Engineer: The target is a SnoaL-like domain-containing protein from Chlamydomonadales, possibly just one domain of it. Its sequence is: MESARKLAEDWVAAWNARDLDAVMSHYSPEVVFESPRVAAAFHATGGQVGSPDGVLRGLGALRQYFAQGISALPGLRLELQQVLEGPPGGWYGVQYTRETGAMVLETLRLAAAAGQAAAGEVAAAGQAEGDESGGSRSGGAGVQGRQLIVEARVFYEQVC

The starting design, a 64-residue minibinder, is: QSLLEILEELQEAVETSSEEEVKEKVEEKIEENGGEYEFVLNMMLTMPKERIKKYIEYLMDIQR

Folding the sequences together gives this model.
């Protein structure tokens, strides 16, 4: 099972459920997110939303931007088209269509999560005991197998 | 009523009405839709009319 494709499927499902907590769970606290629409929002709102250079850093800024996007897009619906393998270093492309038919590409860099997310999980996994609890194959990849988005960049289909 | 329909009506109002009349219409649209769009539309109430026009254009653009 491809972990990047699984992540993309879950991420799309989270957006389609309008479940902001589920969406945010895929992002690292160290996330750097860039989109031309982040800059557009900044200029359109007089600085109330977004940022002037189109870059958001950290979960707080990203969550605020996504929350406003969900509110502003009541018809939002994503359909995953494909997941593309990118350069070495955990890069992937997630290509999807919007409910409007518009094609979007997001390039994502995934990295293993370390000691985060479910705080109780950290306590339970304190022994990194290899494989016994999972029973199946996941034992070797326990909690260290979870991938988080540490960098993201959004590309929208251009109209020339 | 859909947000896109609301935005189209507000866009027309921006071209034909005073800033005060536009903001009154925004408040009406928020209430008429049970507050569903308040989070998005309420920002217009603090904007001059020219910014409301740009904000509407942005909101319509991201619908695509």

Which part of the target are we looking at?

Analyst: The site consists mainly of two helical stretches, Arg37 to Thr45 and Gln68 to Ala72, and the loops that follow them, with Arg98 on a nearby strand. Every structure and binding effect we discuss is inferred by computation rather than observed.

Engineer: Each change is made to the template, meaning the best binder so far. How would you classify the effect of p.Ile62Val on affinity?

Analyst: It is predicted to be affinity-reducing. Valine keeps the branched shape at this position in the binder's helix 4 but is one carbon smaller. Neither version has a reliable placement on the target, so contacts cannot explain the difference. The starting design remains the template.

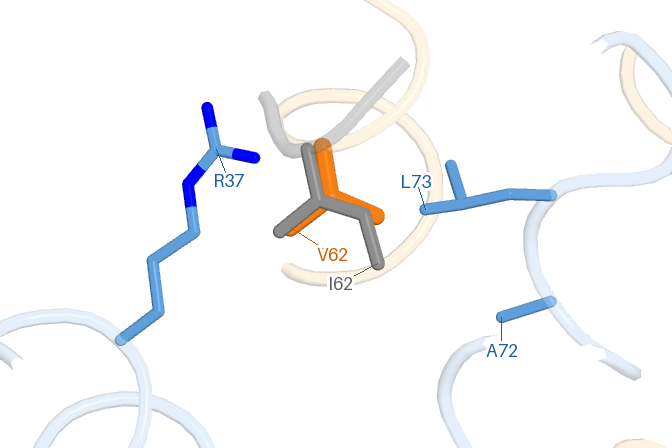
The p.Ile62Val change is shown with the old side chain in gray, the new one in orange, and target Arg37, Ala72 and Leu73 in blue. These views use one predicted model apiece and draw its polar contacts as dashes; the text goes by what most predictions agree on, which may be fewer bonds.

Engineer: Would you expect p.Tyr58Gln to loosen the binder's hold?

Analyst: Yes, the modelled hold loosens. An aromatic ring in helix 4 gives way to a smaller, flexible amide. Both placements are again uncertain, so no particular contact can be blamed, and the tyrosine stays.

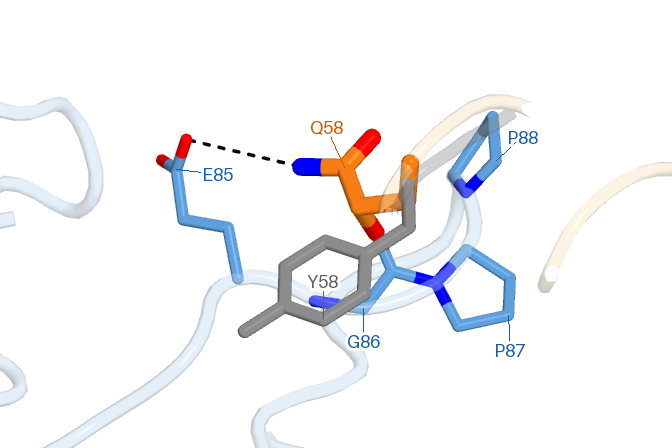
The p.Tyr58Gln change is shown with target Glu85, Gly86, Pro87 and Pro88, the old binder laid onto the new pose.

Engineer: Does a design with both p.Leu3Phe and p.Met43Leu gain or lose affinity?

Analyst: It gains predicted affinity, and a credible binding arrangement appears. Binder Phe3, in helix 1, rests against target Ala72 and Pro74, nonpolar surfaces that suit an aromatic ring. Binder Leu43, in helix 3, only grazes target Gln48, Val49 and Gln68. The changes arrive together, so neither can take the credit alone. Both enter the template.

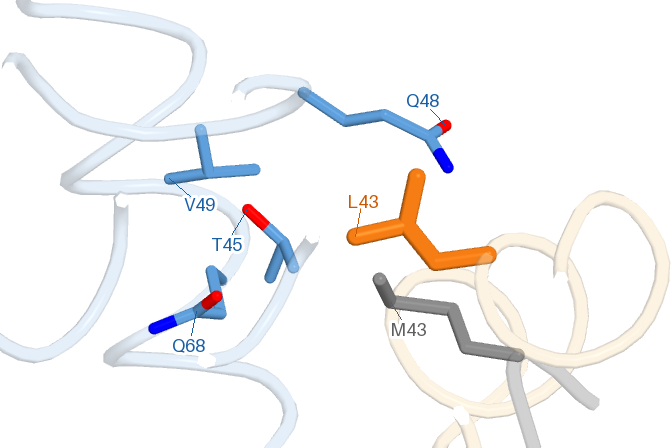
The p.Met43Leu change is shown with target Thr45, Gln48, Val49 and Gln68.

Engineer: Is p.Arg51Pro affinity-enhancing, affinity-reducing or neutral?

Analyst: Affinity-reducing, by prediction. Binder Arg51, in helix 4, lies against target Thr45 and Gly46, whereas the proline design has no dependable placement. Proline has little reach and restricts the backbone, either of which could disturb that contact. The template is unchanged.

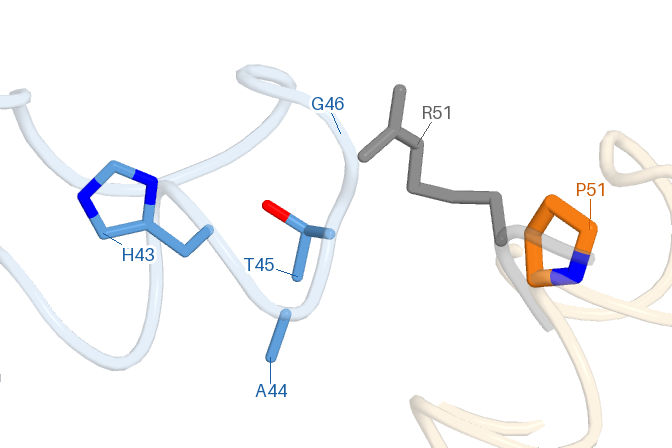
The p.Arg51Pro change is shown with target His43, Ala44, Thr45 and Gly46.

Engineer: Would p.Phe3Val together with p.Tyr58Arg loosen the hold?

Analyst: Yes, the computed hold is far looser. In the template, binder Phe3 meets target Ala72 and Pro74, while binder Tyr58 covers target Ala40, Ala41 and Ala44. With both rings gone, the binding arrangement becomes uncertain. Valine may be too short, and a patch of alanines offers arginine no countercharge, but the two effects cannot be separated. Neither change is kept.

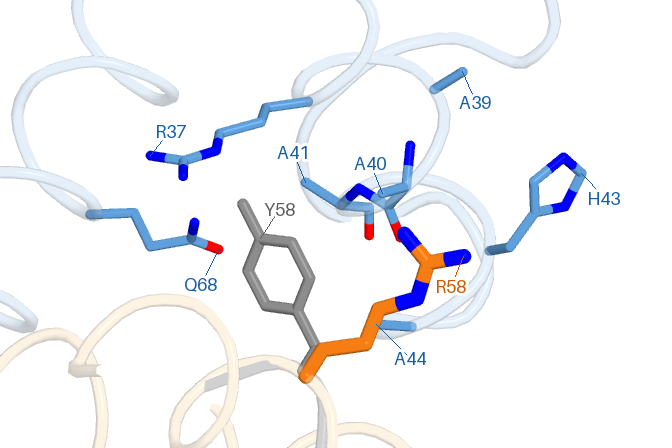
The p.Tyr58Arg change is shown with target residues including Ala40, Ala41 and Ala44, the variant laid onto the earlier design's pose.

Engineer: Tell me whether p.Val40Tyr gains or loses affinity.

Analyst: It loses a great deal of predicted affinity. Binder Val40, in helix 3, nestles against target Ser71 and Ala72, with a backbone hydrogen bond to that serine. The tyrosine design cannot be placed reliably, probably because so close an approach leaves little room for a large ring. Valine stays.

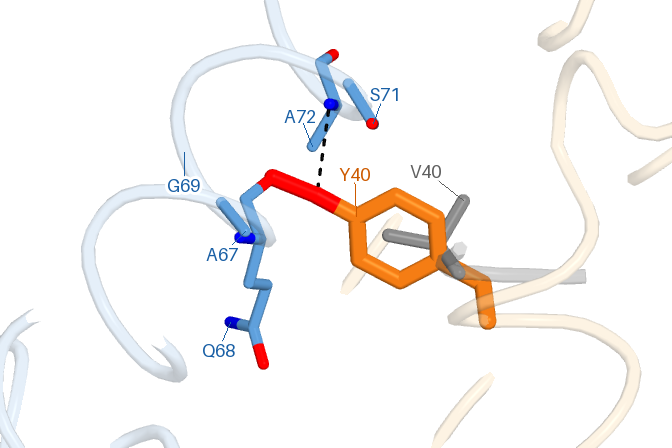
The p.Val40Tyr change is shown with target Ala67, Gln68, Gly69, Ser71 and Ala72.

Engineer: How would you classify p.Gln63Asn?

Analyst: As affinity-enhancing in the model. At this position in helix 4, both amides hydrogen-bond to the backbone of target Ala72, but asparagine is shorter and may give up less freedom in doing so. Elsewhere, binder Phe39 loses contact with target Ala67, and the hydrogen bonds from binder Val40 to target Ser71 and from binder Tyr55 to target Gln68 disappear. The contacts alone therefore don't explain the gain. Asn63 joins the template.

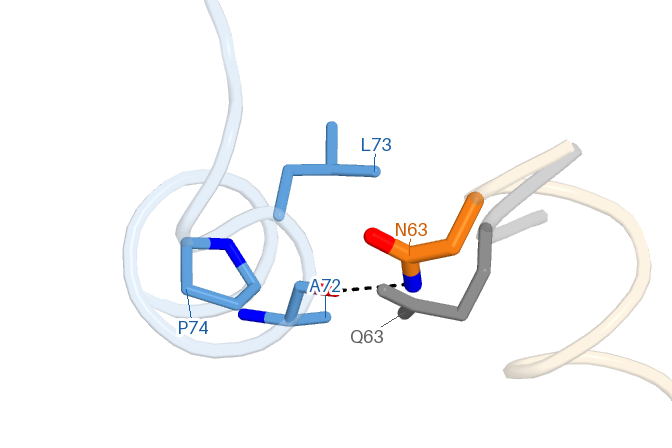
The p.Gln63Asn change is shown with target Ala72, Leu73 and Pro74.

Engineer: Would you expect p.Leu43Tyr to loosen the hold?

Analyst: Yes, it is predicted to loosen greatly. Binder Leu43 now sits against target Gln48, and with tyrosine there the complex has no convincing arrangement. A long, rigid ring with a hydroxyl may fit poorly beside this target loop. Leucine is retained.

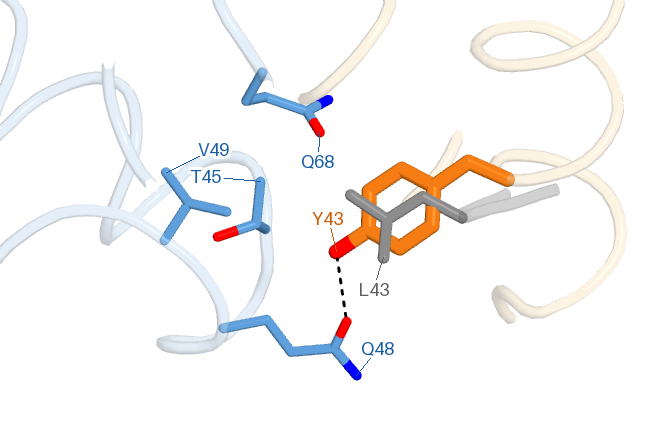
The p.Leu43Tyr change is shown with target Thr45, Gln48, Val49 and Gln68.

Engineer: Does combining p.Lys54Leu and p.Asp61Ala gain or lose affinity?

Analyst: It loses computed affinity. In helix 4, binder Lys54 just brushes target Ala44, and binder Asp61 just brushes target Arg37. Neither replacement keeps a consistent contact. The charged originals may help through longer-range attraction, such as aspartate toward arginine, or by suiting a water-exposed edge. Which change matters is unclear, and both are dropped.

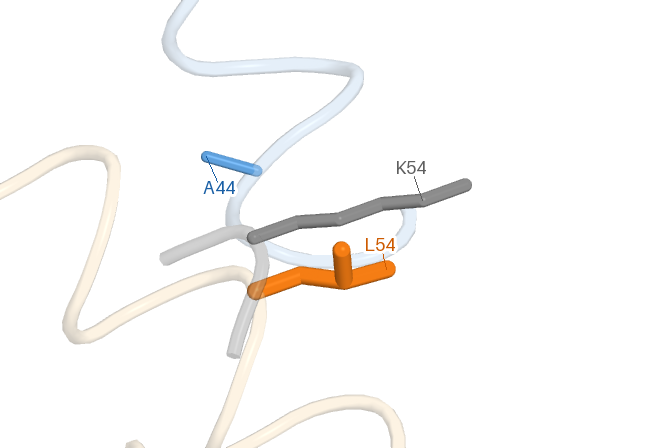
The p.Lys54Leu change is shown with target Ala44.

Engineer: Which class does p.Ile62Phe fall into?

Analyst: Strongly affinity-reducing, as modelled. Binder Ile62 fits against target Arg37 and Leu73 and makes a backbone hydrogen bond to target Arg98. With phenylalanine, the placement is no longer trustworthy. Since the smaller valine also does worse, albeit in the poorly placed starting design, isoleucine's particular size and shape seem to matter. It stays.

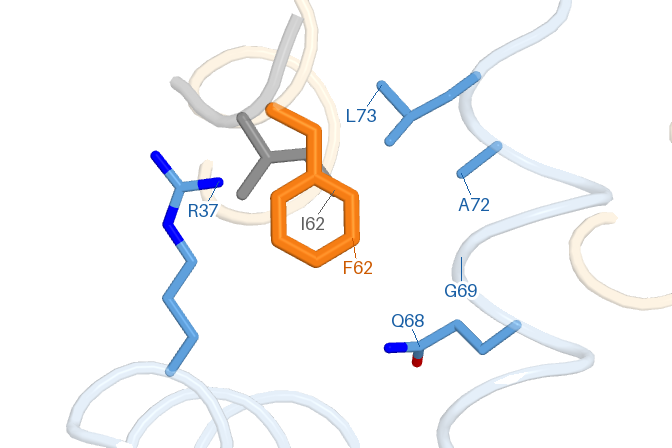
The p.Ile62Phe change is shown with target Arg37, Gln68, Gly69, Ala72 and Leu73.

Engineer: Would p.Arg51Gln loosen the binder's hold?

Analyst: No, it is predicted to tighten it. Glutamine preserves arginine's contacts with target Thr45 and Gly46 and adds hydrogen bonds to the backbone of target His43 and Ala44. The end of a helix typically exposes backbone carbonyls, which plausibly makes this a good place for an amide. Binder Tyr55 also regains its hydrogen bond to target Gln68. This design becomes the template.

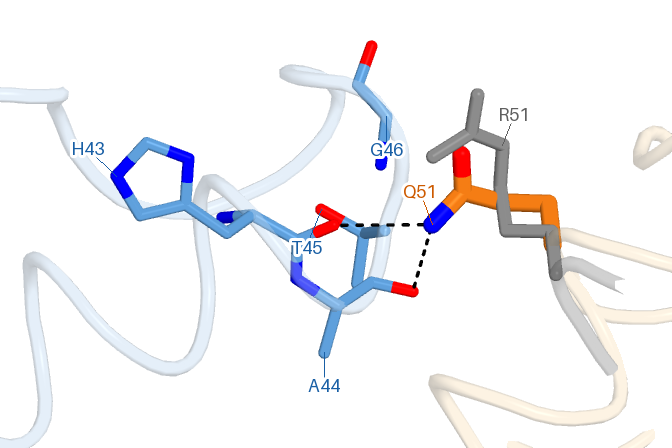
The p.Arg51Gln change is shown with target His43, Ala44, Thr45 and Gly46.

Engineer: Tell me whether p.Tyr55Leu with p.Tyr58Arg gains or loses affinity.

Analyst: Its expected affinity falls sharply. Binder Tyr55 lies over target Ala44 and Thr45 while bonding to target Gln68, and binder Tyr58, a turn further along helix 4, covers the target's alanine patch. Without them, no reliable arrangement emerges. Leucine's side chain cannot make that hydrogen bond, and arginine probably covers methyl groups less well than a ring does. Both designs containing p.Tyr58Arg do badly, but each carries a second change. The template keeps its tyrosines.

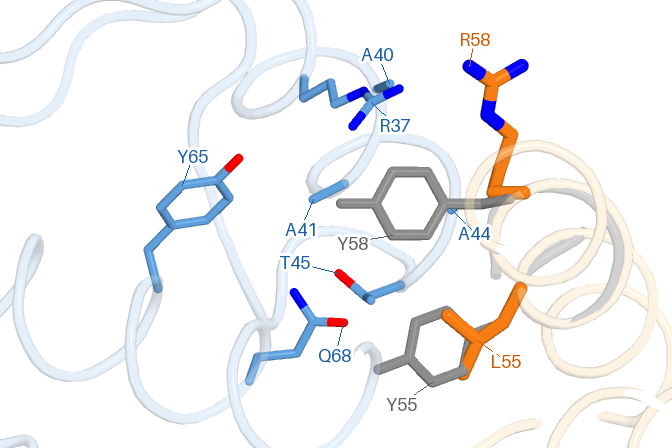
The p.Tyr55Leu and p.Tyr58Arg changes are shown with target residues including Ala40, Ala41, Ala44, Thr45 and Gln68, the variant laid onto the earlier design's pose.

Engineer: Is p.Phe39Met enhancing, reducing or neutral?

Analyst: It enhances predicted affinity. Binder Phe39, in helix 3, leans on target Gln68 and Ser71, whereas methionine only skims that serine. Direct contact shrinks, so it does not account for the improvement. A flexible side chain might let neighbouring residues settle more comfortably, though that is conjecture. Met39 is carried forward.

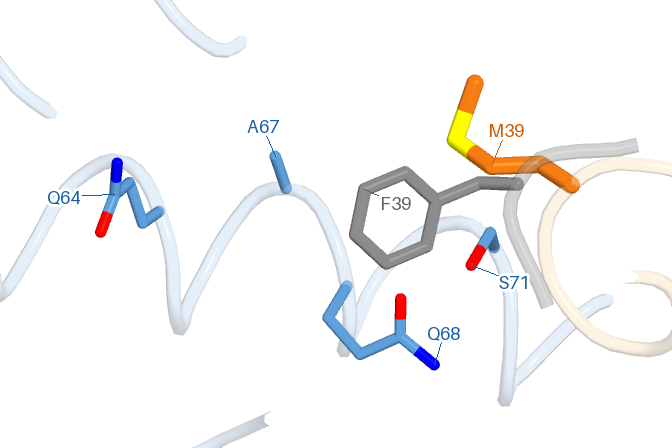
The p.Phe39Met change is shown with target Gln64, Ala67, Gln68 and Ser71.

Engineer: Would you expect the reversion p.Gln51Arg to loosen this template's hold?

Analyst: Yes, the modelled hold loosens. Arginine still meets target Thr45 and Gly46 and bonds to the backbone of target His43, but the bond to target Ala44 is lost. Binder Phe3 picks up contact with target Ala72, and binder Met39 with target Gln68, apparently without making up the difference. This supports the idea that glutamine suits the target backbone better, and Gln51 stays.

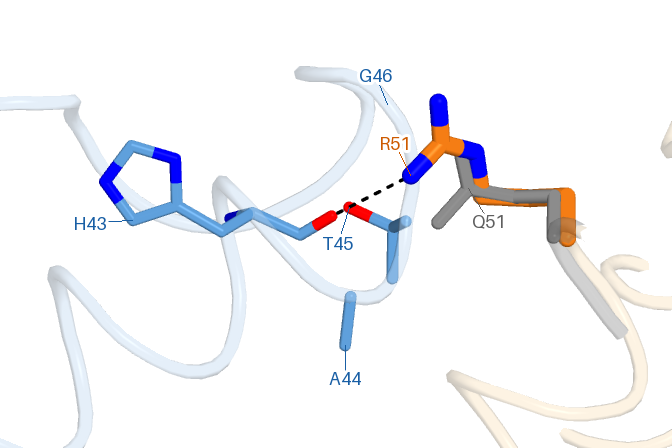
The p.Gln51Arg change is shown with target His43, Ala44, Thr45 and Gly46.

Engineer: Does p.Gln51Phe gain or lose affinity?

Analyst: It loses heavily in the prediction. Phenylalanine's side chain cannot replace glutamine's hydrogen bonds to target His43 and Ala44, and the design has no well-defined placement. A bulky nonpolar ring is probably a poor partner for exposed backbone. The change is discarded.

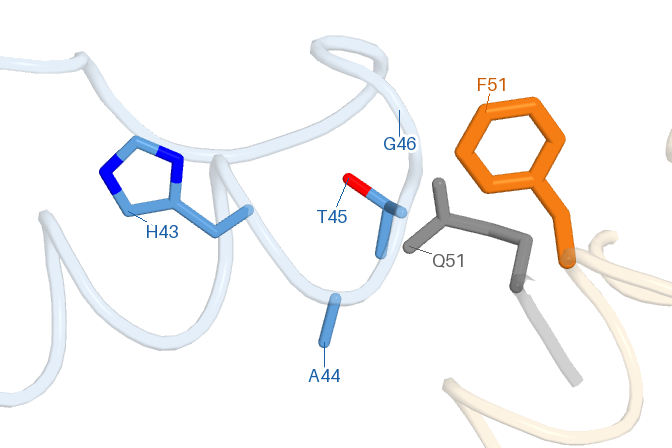
The p.Gln51Phe change is shown with target His43, Ala44, Thr45 and Gly46.

Engineer: How would you classify p.Tyr55Arg?

Analyst: It is computed to be strongly affinity-reducing. Arginine keeps the contact with target Thr45 and the hydrogen bond to target Gln68, but no longer covers target Ala44. Binder Thr46 also loses its hydrogen bond to target Gln48, and binder Gln51 its contact with target Gly46, although binder Leu59 now reaches target Ala72. The tyrosine ring seems to brace the surrounding interface in a way that a hydrogen bond alone cannot. Tyr55 remains.

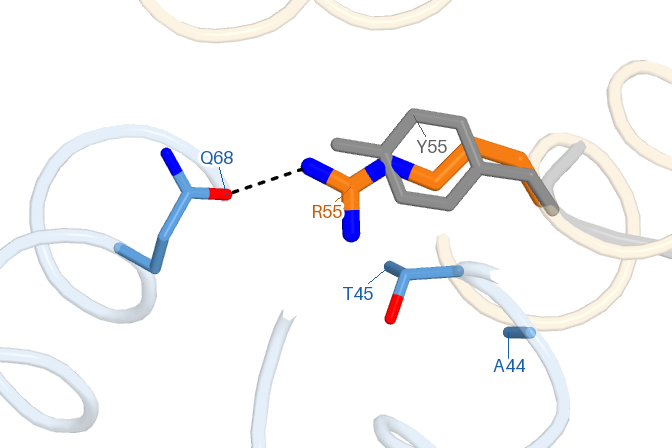
The p.Tyr55Arg change is shown with target Ala44, Thr45 and Gln68.

Engineer: Would p.Gln51His loosen the hold?

Analyst: Yes, the predicted hold is much weaker. Glutamine's backbone bonds and its fit against target Thr45 and Gly46 give way to a glancing contact with target Ala44. Histidine can form hydrogen bonds, but its ring may not present them at the necessary distance and angle, so polarity alone appears insufficient. The template keeps glutamine.

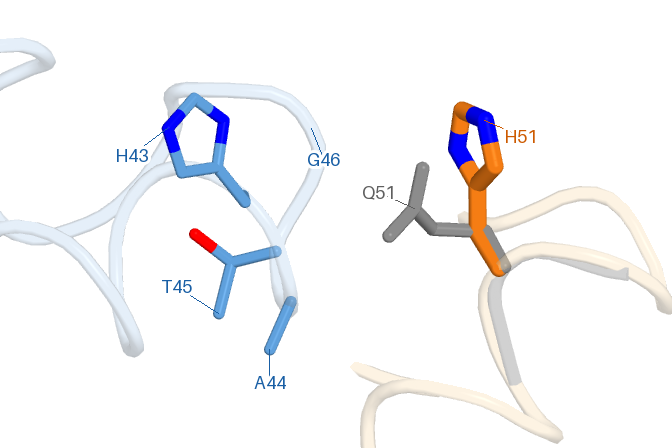
The p.Gln51His change is shown with target His43, Ala44, Thr45 and Gly46.

Engineer: Tell me whether p.Leu43Phe gains or loses affinity.

Analyst: It loses modelled affinity. In this template, binder Leu43 tucks against target Thr45 and Gln48, while phenylalanine meets target Val49 instead. Together with the tyrosine result, this suggests that aromatic rings fit here less well than a compact aliphatic side chain. Leucine stays.

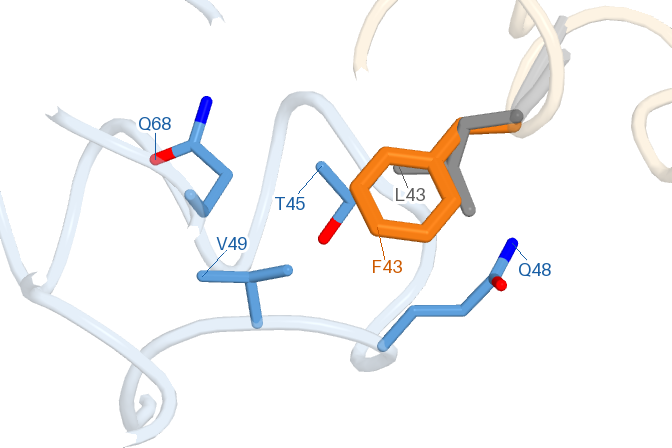
The p.Leu43Phe change is shown with target Thr45, Gln48, Val49 and Gln68.

Engineer: Which design is best overall?

Analyst: The one carrying p.Leu3Phe, p.Phe39Met, p.Met43Leu, p.Arg51Gln and p.Gln63Asn. It is predicted to bind far better than the starting design, and its interface is modelled with confidence. Its sequence is: QSFLEILEELQEAVETSSEEEVKEKVEEKIEENGGEYEMVLNLMLTMPKEQIKKYIEYLMDINR

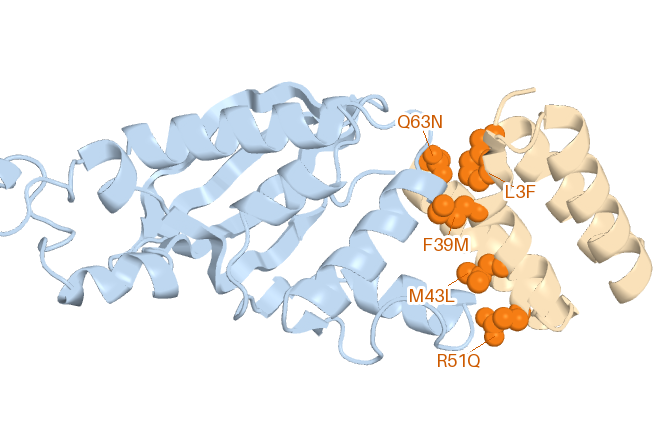
The whole final complex is shown with the target in pale blue, the binder in pale orange, and the side chains that differ from the start as orange spheres.

Engineer: What does this target want from a binder?

Analyst: The predictions favor close packing over its alanine-rich helical surface, plus hydrogen bonds to its backbone. The binder's helix 4 carries much of this. Binder Tyr55 and Tyr58 lay rings over target Ala40, Ala41, Ala44 and Thr45, with Tyr55 also bonding to target Gln68, and binder Ile62 fits against target Arg37 and Leu73. Neutral amides of suitable length flank them: binder Gln51 for the backbone of target His43 and Ala44, and binder Asn63 for that of target Ala72.

On the binder's helix 3, the predictions favor compact aliphatic Val40 and Leu43, and methionine over phenylalanine at 39. Binder Phe3 and Tyr37 meet target Pro74, binder Thr46 bonds to target Gln48, and binder Met47 rests on target Thr45, though none of these four is tested alone.

The changes to avoid, by these predictions, are aromatic rings at binder positions 40, 43 and 62, trading binder Gln51 for arginine or a cyclic side chain, and replacing the tyrosines at binder positions 55 and 58.